# Nanobody variants against a transposase DDE domain-containing protein

The starting design was a 121-residue nanobody (VHH) modelled on a largely helical surface of its target, a transposase IS204/IS1001/IS1096/IS1165 DDE domain-containing protein from Gammaproteobacteria. Effects on binding were predicted from interfaces that were themselves computed; nothing was measured.

Target sequence, possibly one domain of the protein: MNGTMTSDQAIACLNLALERNKQLFSDAYHLSHAALDLLDQPNMDAEKFTQYQRKRRQADLKYLEAIEHLRLIMAEYPVHLFSAQNSIHEPQGCRIDRSGKHA

Starting design: QWQLVESGGGLVQAGGSLRLSCTASGFTSGIKFLGWYRQTAGNEREWVALITRSGGTVYADSVKGRFTISRDNAKNTVYLQMNSLKPEDTAVYYCTAELVNPRTYVMTDYWGQGTPVTVSS

The two are predicted to dock like this:
């Protein structure tokens, strides 16, 4: 391989990265729901509030992870590829994270 | 524009009482809880009392039985009745509101300016 991606490969890797990013936001959403469910319990006490605070921190951290991952995606891919993303099937070997490289 | 406006702080003798109030304005929806933290010099803010949208209340062990939190939903106002005050209750008391974005479920804490309470022996 000549070391550059085709437009089709770039779009497919972008779609994989965006799908991973949707999963990160979904994880943050579910952690937030779990935290808020702890607050809605009857007979709230200090121990239950501490559990809420811990789950809230987990939710906040996951959300920040999702935001940073999206920022990296937007920095790595040209803007015009985002309009074409629905037309691409997933290729083998793409991997996107904050510290990784894509295939 | 949102605001949290505190009142009721001041100087009181040990064993006395104060009532703090905090009015939240400019918040249309999404407030999950209202409440109070306090901060002494050189320390992090510590949780005192909170009241949820459903009316559930929770207190730090150090104030349980002496402090009572209540709210007036029509006015978006929370009150902290502080009885049997001790010198260790001396702090700046901060009103807080937690909002939840209904689309993203991102939770954001808002803080008042703080109202100082001094309990002399």

Numbering is sequential along each chain and follows no antibody scheme. The binder's CDR3 lay across target Tyr29, Ser32, His33 and Leu36, and reached target Tyr52, Arg56 and Tyr63. CDR1 met target Leu36, Leu39 and Tyr52, while CDR2 and framework Trp47 covered target Met44, Asp45, Ala46 and Phe49. Each design was made from the running best and compared with it.

## CDR3 across the target helices

Design 1 carried Met107Ile in CDR3. The methionine had rested against target Ser32, Leu36 and Arg56, with a hydrogen bond from its backbone to that arginine. The design ranked better and became the running best. Isoleucine kept these contacts except the one to Ser32, and binder Val58 gained target Ala46. A less flexible hydrophobic side chain may have been easier to hold in place here.

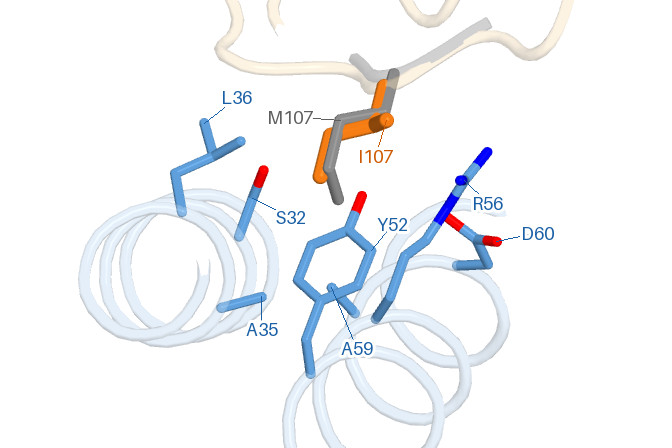
Met107Ile near target Leu36, Tyr52 and Arg56, with the old side chain gray, the new one orange and target residues blue. Here and below, any dashes link polar atoms that lie close in one sampled model; the text follows the consensus of the predictions, so the two can differ.

Design 2 made Thr104Leu at a CDR3 position that had only grazed target Tyr29. It came out far behind in the prediction, and the binder could not be placed reliably. So faint an original contact did not explain the loss; threonine may have supported the loop's shape.

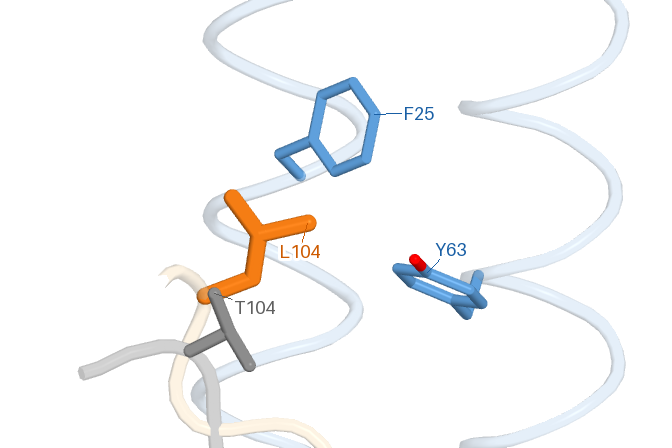
Thr104Leu with target Phe25 and Tyr63.

Design 3 combined Glu98Asp and Thr104Asn in CDR3. The glutamate had leaned on and hydrogen-bonded to target Tyr52 and formed a salt bridge with target Arg56, while the threonine lay at the rim. The pair was predicted to bind worse. Aspartate kept both polar links but lost the packing, asparagine skimmed target Tyr29 and Tyr63, and binder Tyr105 stopped packing against target Ser32. Either the shorter acid or a disturbed loop could have been responsible.

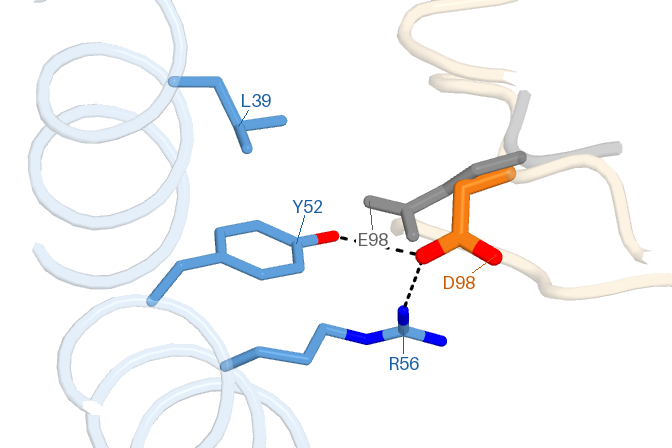
Glu98Asp with target Leu39, Tyr52 and Arg56.

## CDR2 beside target Met44 and Phe49

Design 4 paired Thr104Asn with Leu50Thr, replacing a CDR2 leucine that had sat against target Phe49. It ranked far worse and gave no dependable binding pose. A small polar threonine would probably cover the aromatic ring less well, although the two replacements were not separated.

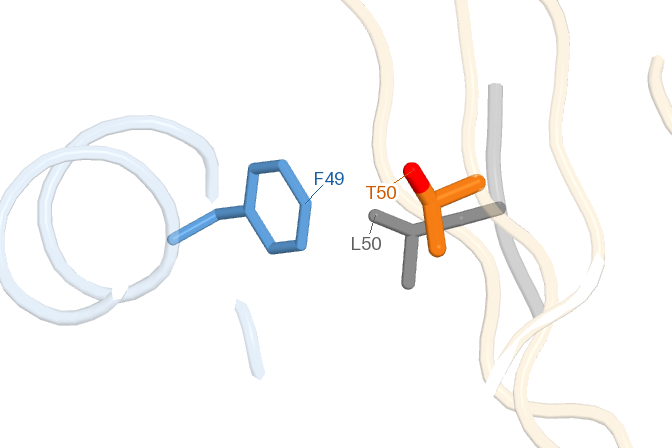
Leu50Thr with target Phe49.

In design 5, Val58Glu changed a CDR2 residue that had touched target Met44, Asp45 and Ala46. The replacement was predicted to weaken binding greatly. The binder's placement was uncertain, but trading a nonpolar contact for a negative charge beside target Asp45 was a plausible cause.

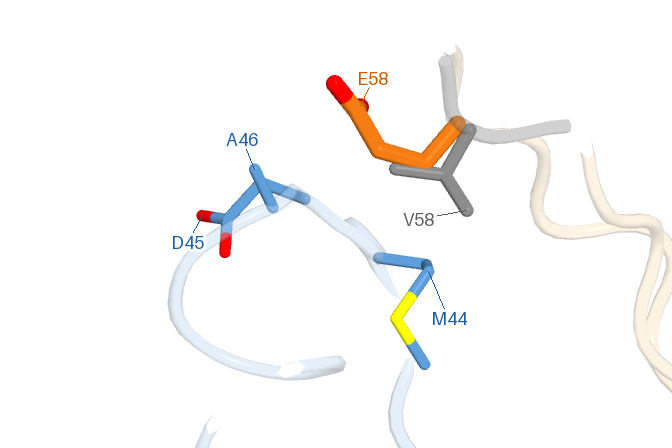
Val58Glu with target Met44, Asp45 and Ala46.

## Around target Leu36, Leu39 and Asp40

Design 6 introduced Lys32Ile in CDR1 and Ser54Asn in CDR2. The lysine had contacted target Leu36, and the serine had no consistent partner. This design came out far ahead in the prediction, and both replacements were carried forward. Isoleucine spanned target Leu36 and Leu39, while asparagine hydrogen-bonded to the side chain and backbone of target Asp40. Binder Glu98 lost its packing against target Tyr52. Both new residues appeared to suit their surroundings, one nonpolar and one polar, but their shares of the gain were unknown.

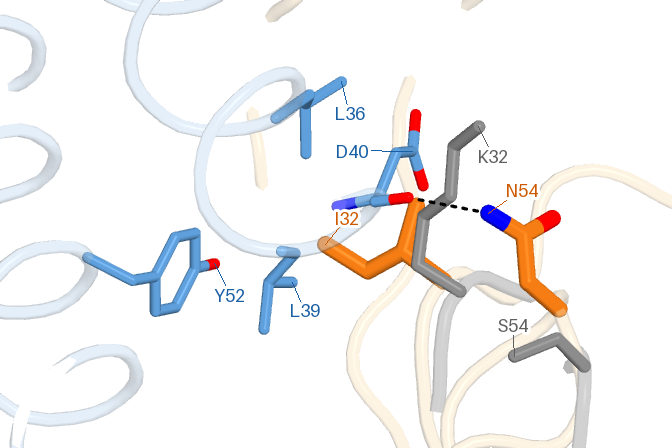
Lys32Ile and Ser54Asn with target Leu36, Leu39 and Asp40.

Design 7 tried Ile32Arg with Tyr105Gly. The isoleucine had covered the two target leucines, and the CDR3 tyrosine had lain over target Tyr29, Ser32, His33 and Leu36. The ranking hardly moved, so the running best stayed. Arginine gave up target Leu39 but made a salt bridge to target Asp40, and glycine retained only the backbone hydrogen bond to target Ser32. The new charge pair may have offset lost packing, or the tyrosine ring may have contributed little.

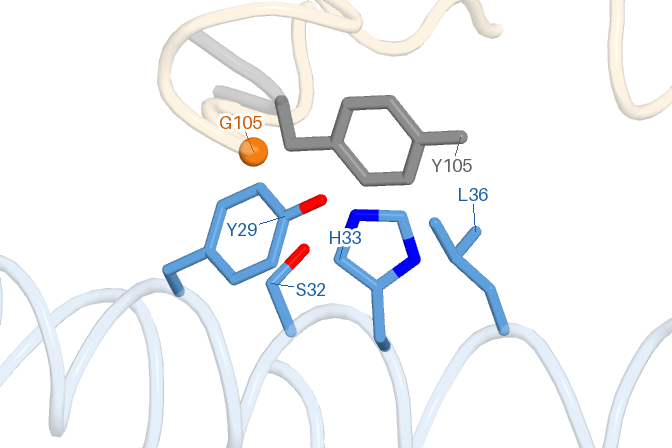
Tyr105Gly with target Tyr29, Ser32, His33 and Leu36.

Design 8 made Ile32Leu, again opposite the target leucines, and Arg53Asn, where the CDR2 arginine had formed a salt bridge with target Asp40. It was a poorer predicted binder. Leucine kept both of isoleucine's partners, but Asn53 found no lasting contact, and binder Asn54 lost its bond to the target Asp40 backbone. The looser hold on that aspartate seemed the likelier cause, though neither replacement was tested alone.

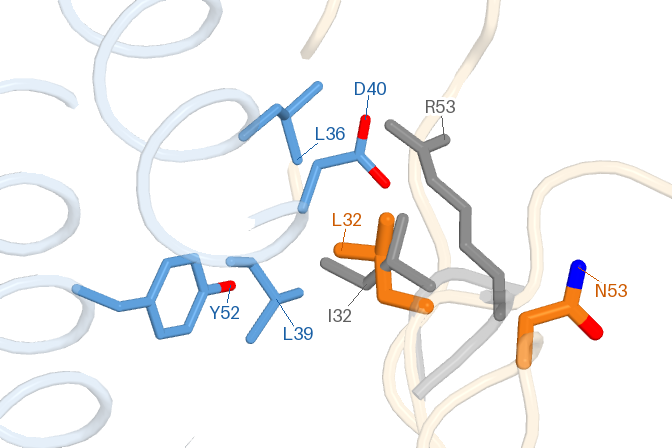
Ile32Leu and Arg53Asn with target Leu36, Leu39 and Asp40.

Design 9 combined Phe33Arg with Arg53His. The CDR1 phenylalanine had nestled among target Leu39, Phe49 and Tyr52, and the arginine had paired with target Asp40. The design was predicted to bind far worse. Arg33 reached only target Leu39, and His53 had no steady partner. Binder Ile32 also lost target Leu39, and binder Asn54 its bond to the target backbone. A charge in a hydrophobic patch probably compounded the missing salt bridge.

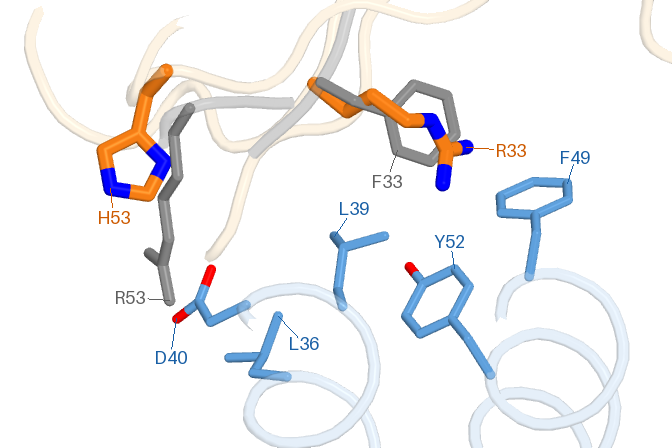
Phe33Arg and Arg53His with target Leu39, Asp40, Phe49 and Tyr52.

## From target Tyr29 across to Arg56

Design 10 replaced two aromatic residues through Phe33Leu and Tyr105Asn. The first had contacted target Leu39, Phe49 and Tyr52, and the second the target helix from Tyr29 to Leu36. It ranked better and took over as the running best. Leu33 touched only target Phe49. Asn105 stayed against target Tyr29, added a hydrogen bond to its backbone and kept the link to target Ser32. Binder Val58 gained target Phe49, while binder Val100 left target Leu36. Fit may have mattered more than the extent of packing, but neither replacement could be credited alone.

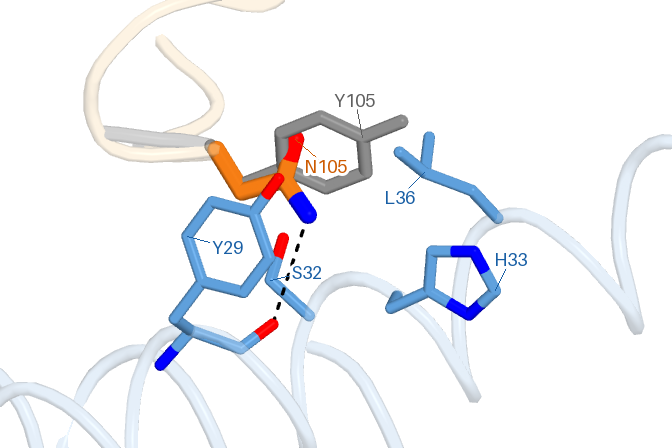
Tyr105Asn with target Tyr29, Ser32, His33 and Leu36.

Design 11 carried Thr104Tyr and Asp109Gln in CDR3. The threonine had brushed target Tyr29, and the aspartate had made a salt bridge to target Arg56. Together they were predicted to weaken binding. Tyrosine settled against target Tyr63, but glutamine scarcely reached Arg56, and binder Asn105 lost its bond to target Ser32. The added packing apparently did not make up for the lost polar links.

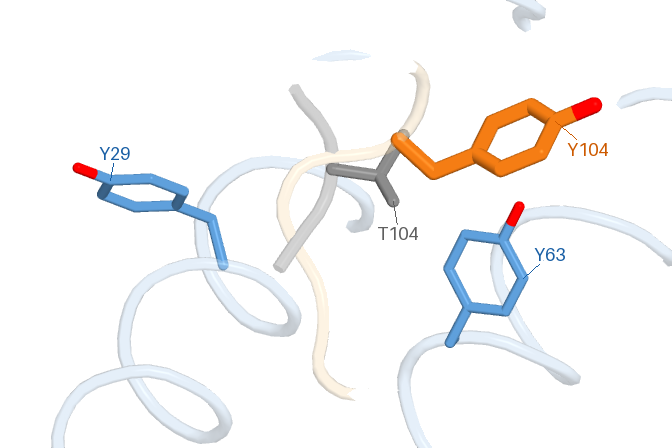
Thr104Tyr with target Tyr29 and Tyr63.

Design 12 joined Arg53Gln to Ile107Asp. The arginine had paired with target Asp40, and the isoleucine by now sat against target Leu36, Tyr52 and Arg56. The result was a far poorer predicted binder. Gln53 made no stable contact. Asp107 still touched target Arg56 but lay near the like charge of target Asp60, and binder Asp109 lost its salt bridge. Repulsion, reduced packing and broken charge pairs could all have contributed.

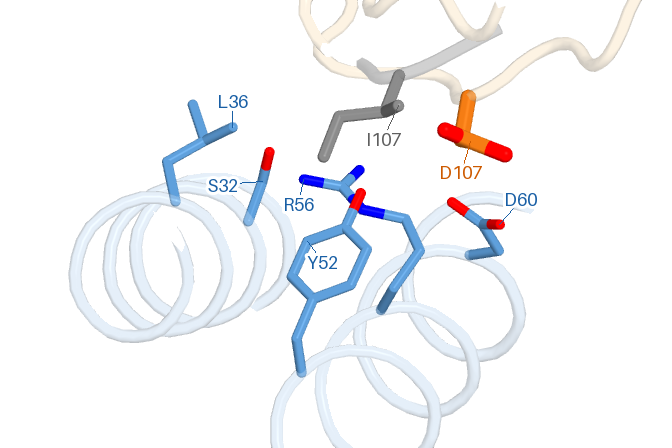
Ile107Asp with target Leu36, Tyr52, Arg56 and Asp60.

Design 13 made Asn105Gln, where the asparagine had bonded to target Tyr29 and Ser32, and Ile107Glu, opposite target Leu36, Tyr52 and Arg56. It came out behind in the prediction. Glutamine formed hydrogen bonds with target Ser32, His33 and Arg56, but glutamate approached target Asp60, and binder Glu98 and Asp109 both lost their salt bridges. An acid at binder position 107 again seemed to disrupt the existing charge network.

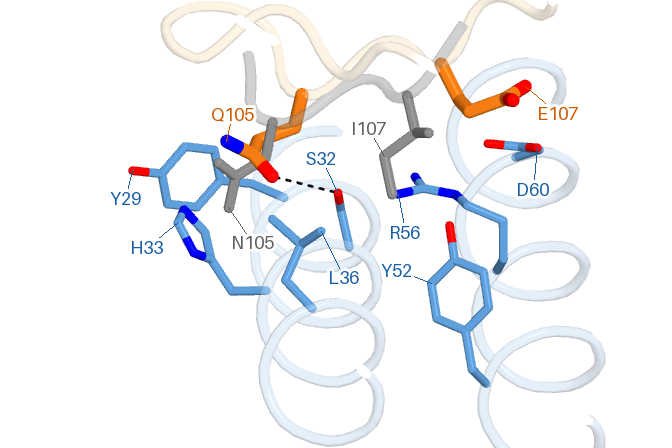
Asn105Gln and Ile107Glu with target Ser32, His33, Arg56 and Asp60.

Design 14 tested Asn105Gly alone, removing the side chain that had touched and hydrogen-bonded to target Tyr29. It ranked about level with the running best and was not kept. Glycine preserved the backbone bond to target Ser32. Binder Val100 regained target Leu36, while binder Ile107 lost target Leu36 and Tyr52. The asparagine side chain thus appeared dispensable.

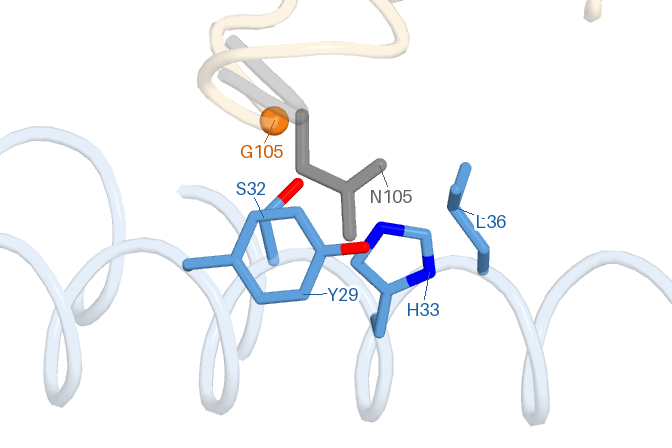
Asn105Gly with target Tyr29, Ser32, His33 and Leu36.

Design 15 combined Ile32Phe with Asn105Tyr. The isoleucine had bridged target Leu36 and Leu39, and the asparagine had met target Tyr29 and Ser32. This design ranked worse. Tyrosine recovered its broad contact with the helix, but phenylalanine touched only target Leu36, and binder Thr52 also lost target Leu39. The ring at binder position 32 may have fitted poorly, though the returning tyrosine could have shared the cost.

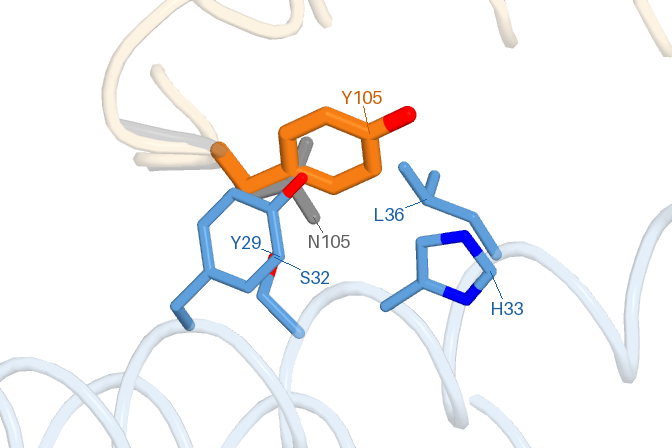
Asn105Tyr with target Tyr29, Ser32, His33 and Leu36.

In design 16, Glu98Pro replaced the acid that had hydrogen-bonded to target Tyr52 and paired with target Arg56. It was predicted to bind far worse. Proline merely rested against Tyr52, and binder Trp47, Thr52 and Val58 each lost a partner as contacts shifted elsewhere. Proline could supply neither polar link, and its ring may also have strained the base of CDR3.

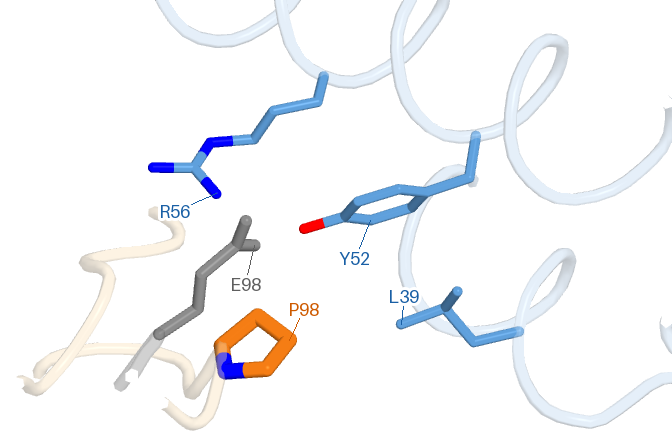
Glu98Pro with target Leu39, Tyr52 and Arg56.

## The CDR2 edge at target Asp40

Design 17 made Asn54Arg, where the asparagine had hydrogen-bonded to the backbone of target Asp40. Predicted binding was essentially unchanged, and the running best stood. Arginine lay against that aspartate and formed a salt bridge with it. With binder Arg53 already paired there, another positive charge may only have compensated for the lost hydrogen bond.

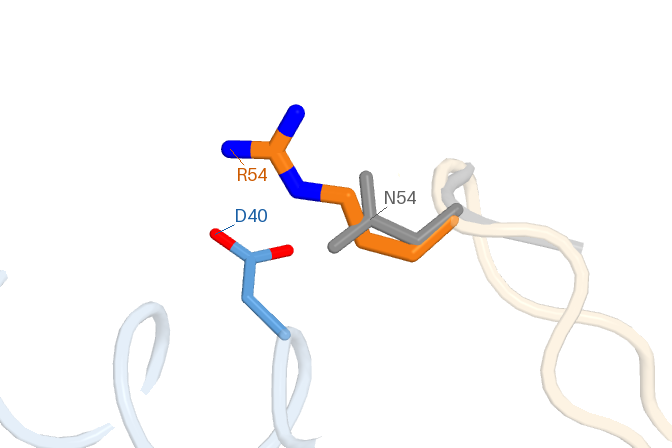
Asn54Arg with target Asp40.

Design 18 paired Asn54Thr, at the same contact with target Asp40, with Thr57Ile, whose CDR2 threonine had only skimmed target Met44. It came out about even in the prediction and was not carried forward. Thr54 touched the aspartate without a hydrogen bond, and Ile57 remained marginal. Both positions seemed tolerant, although opposing effects could have cancelled.

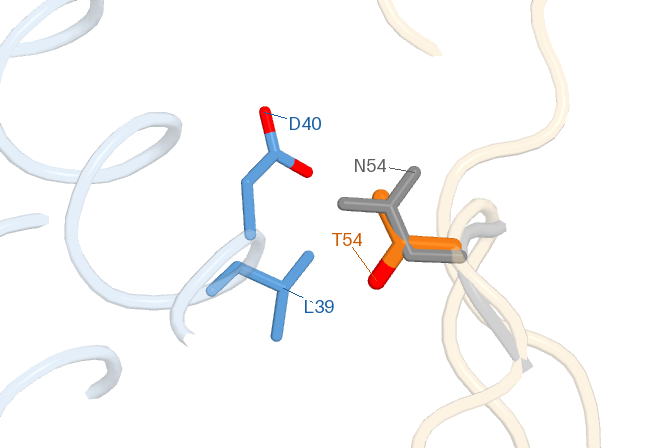
Asn54Thr with target Leu39 and Asp40.

## The whole interface

The best overall was design 10, a far better predicted binder than the start, with a confidently modelled interface. It carried Lys32Ile, Phe33Leu, Ser54Asn, Tyr105Asn and Met107Ile.

Final design: QWQLVESGGGLVQAGGSLRLSCTASGFTSGIILLGWYRQTAGNEREWVALITRNGGTVYADSVKGRFTISRDNAKNTVYLQMNSLKPEDTAVYYCTAELVNPRTNVITDYWGQGTPVTVSS

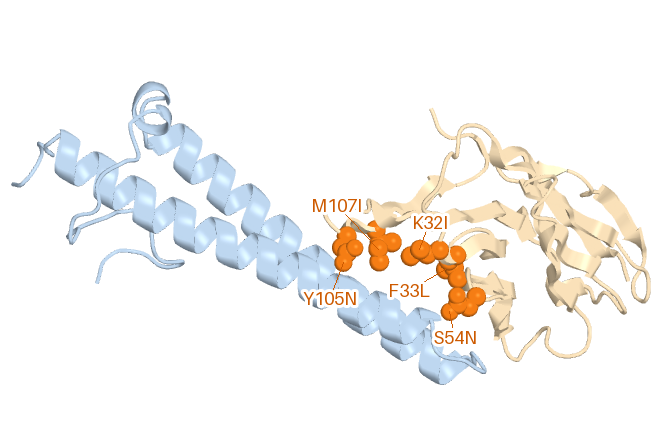
The final complex, with the target pale blue, the binder pale orange and side chains that differ from the start as orange spheres.

The predictions favored aliphatic side chains over the target's hydrophobic surface: binder Ile32 on target Leu36 and Leu39, binder Ile107 on target Leu36 and Tyr52, and binder Leu33, Leu50 and Val58 around target Phe49. Binder Trp47, Thr52 and Val106 also made contact but were never varied. The favored charge pairs joined binder Glu98 and Asp109 to target Arg56, and binder Arg53 to target Asp40. Every design that altered one of these ranked worse, although only position 98 was changed alone.

Binder position 54 accepted asparagine, arginine or threonine, and glycine served about as well as asparagine at 105, where the backbone supplied a hydrogen bond. The predictions argued against acids at binder positions 58 and 107, near target Asp45 and Asp60, against proline at 98 and, on paired evidence, against arginine at 33. They also favored keeping binder Thr104, despite how little of the target it touched.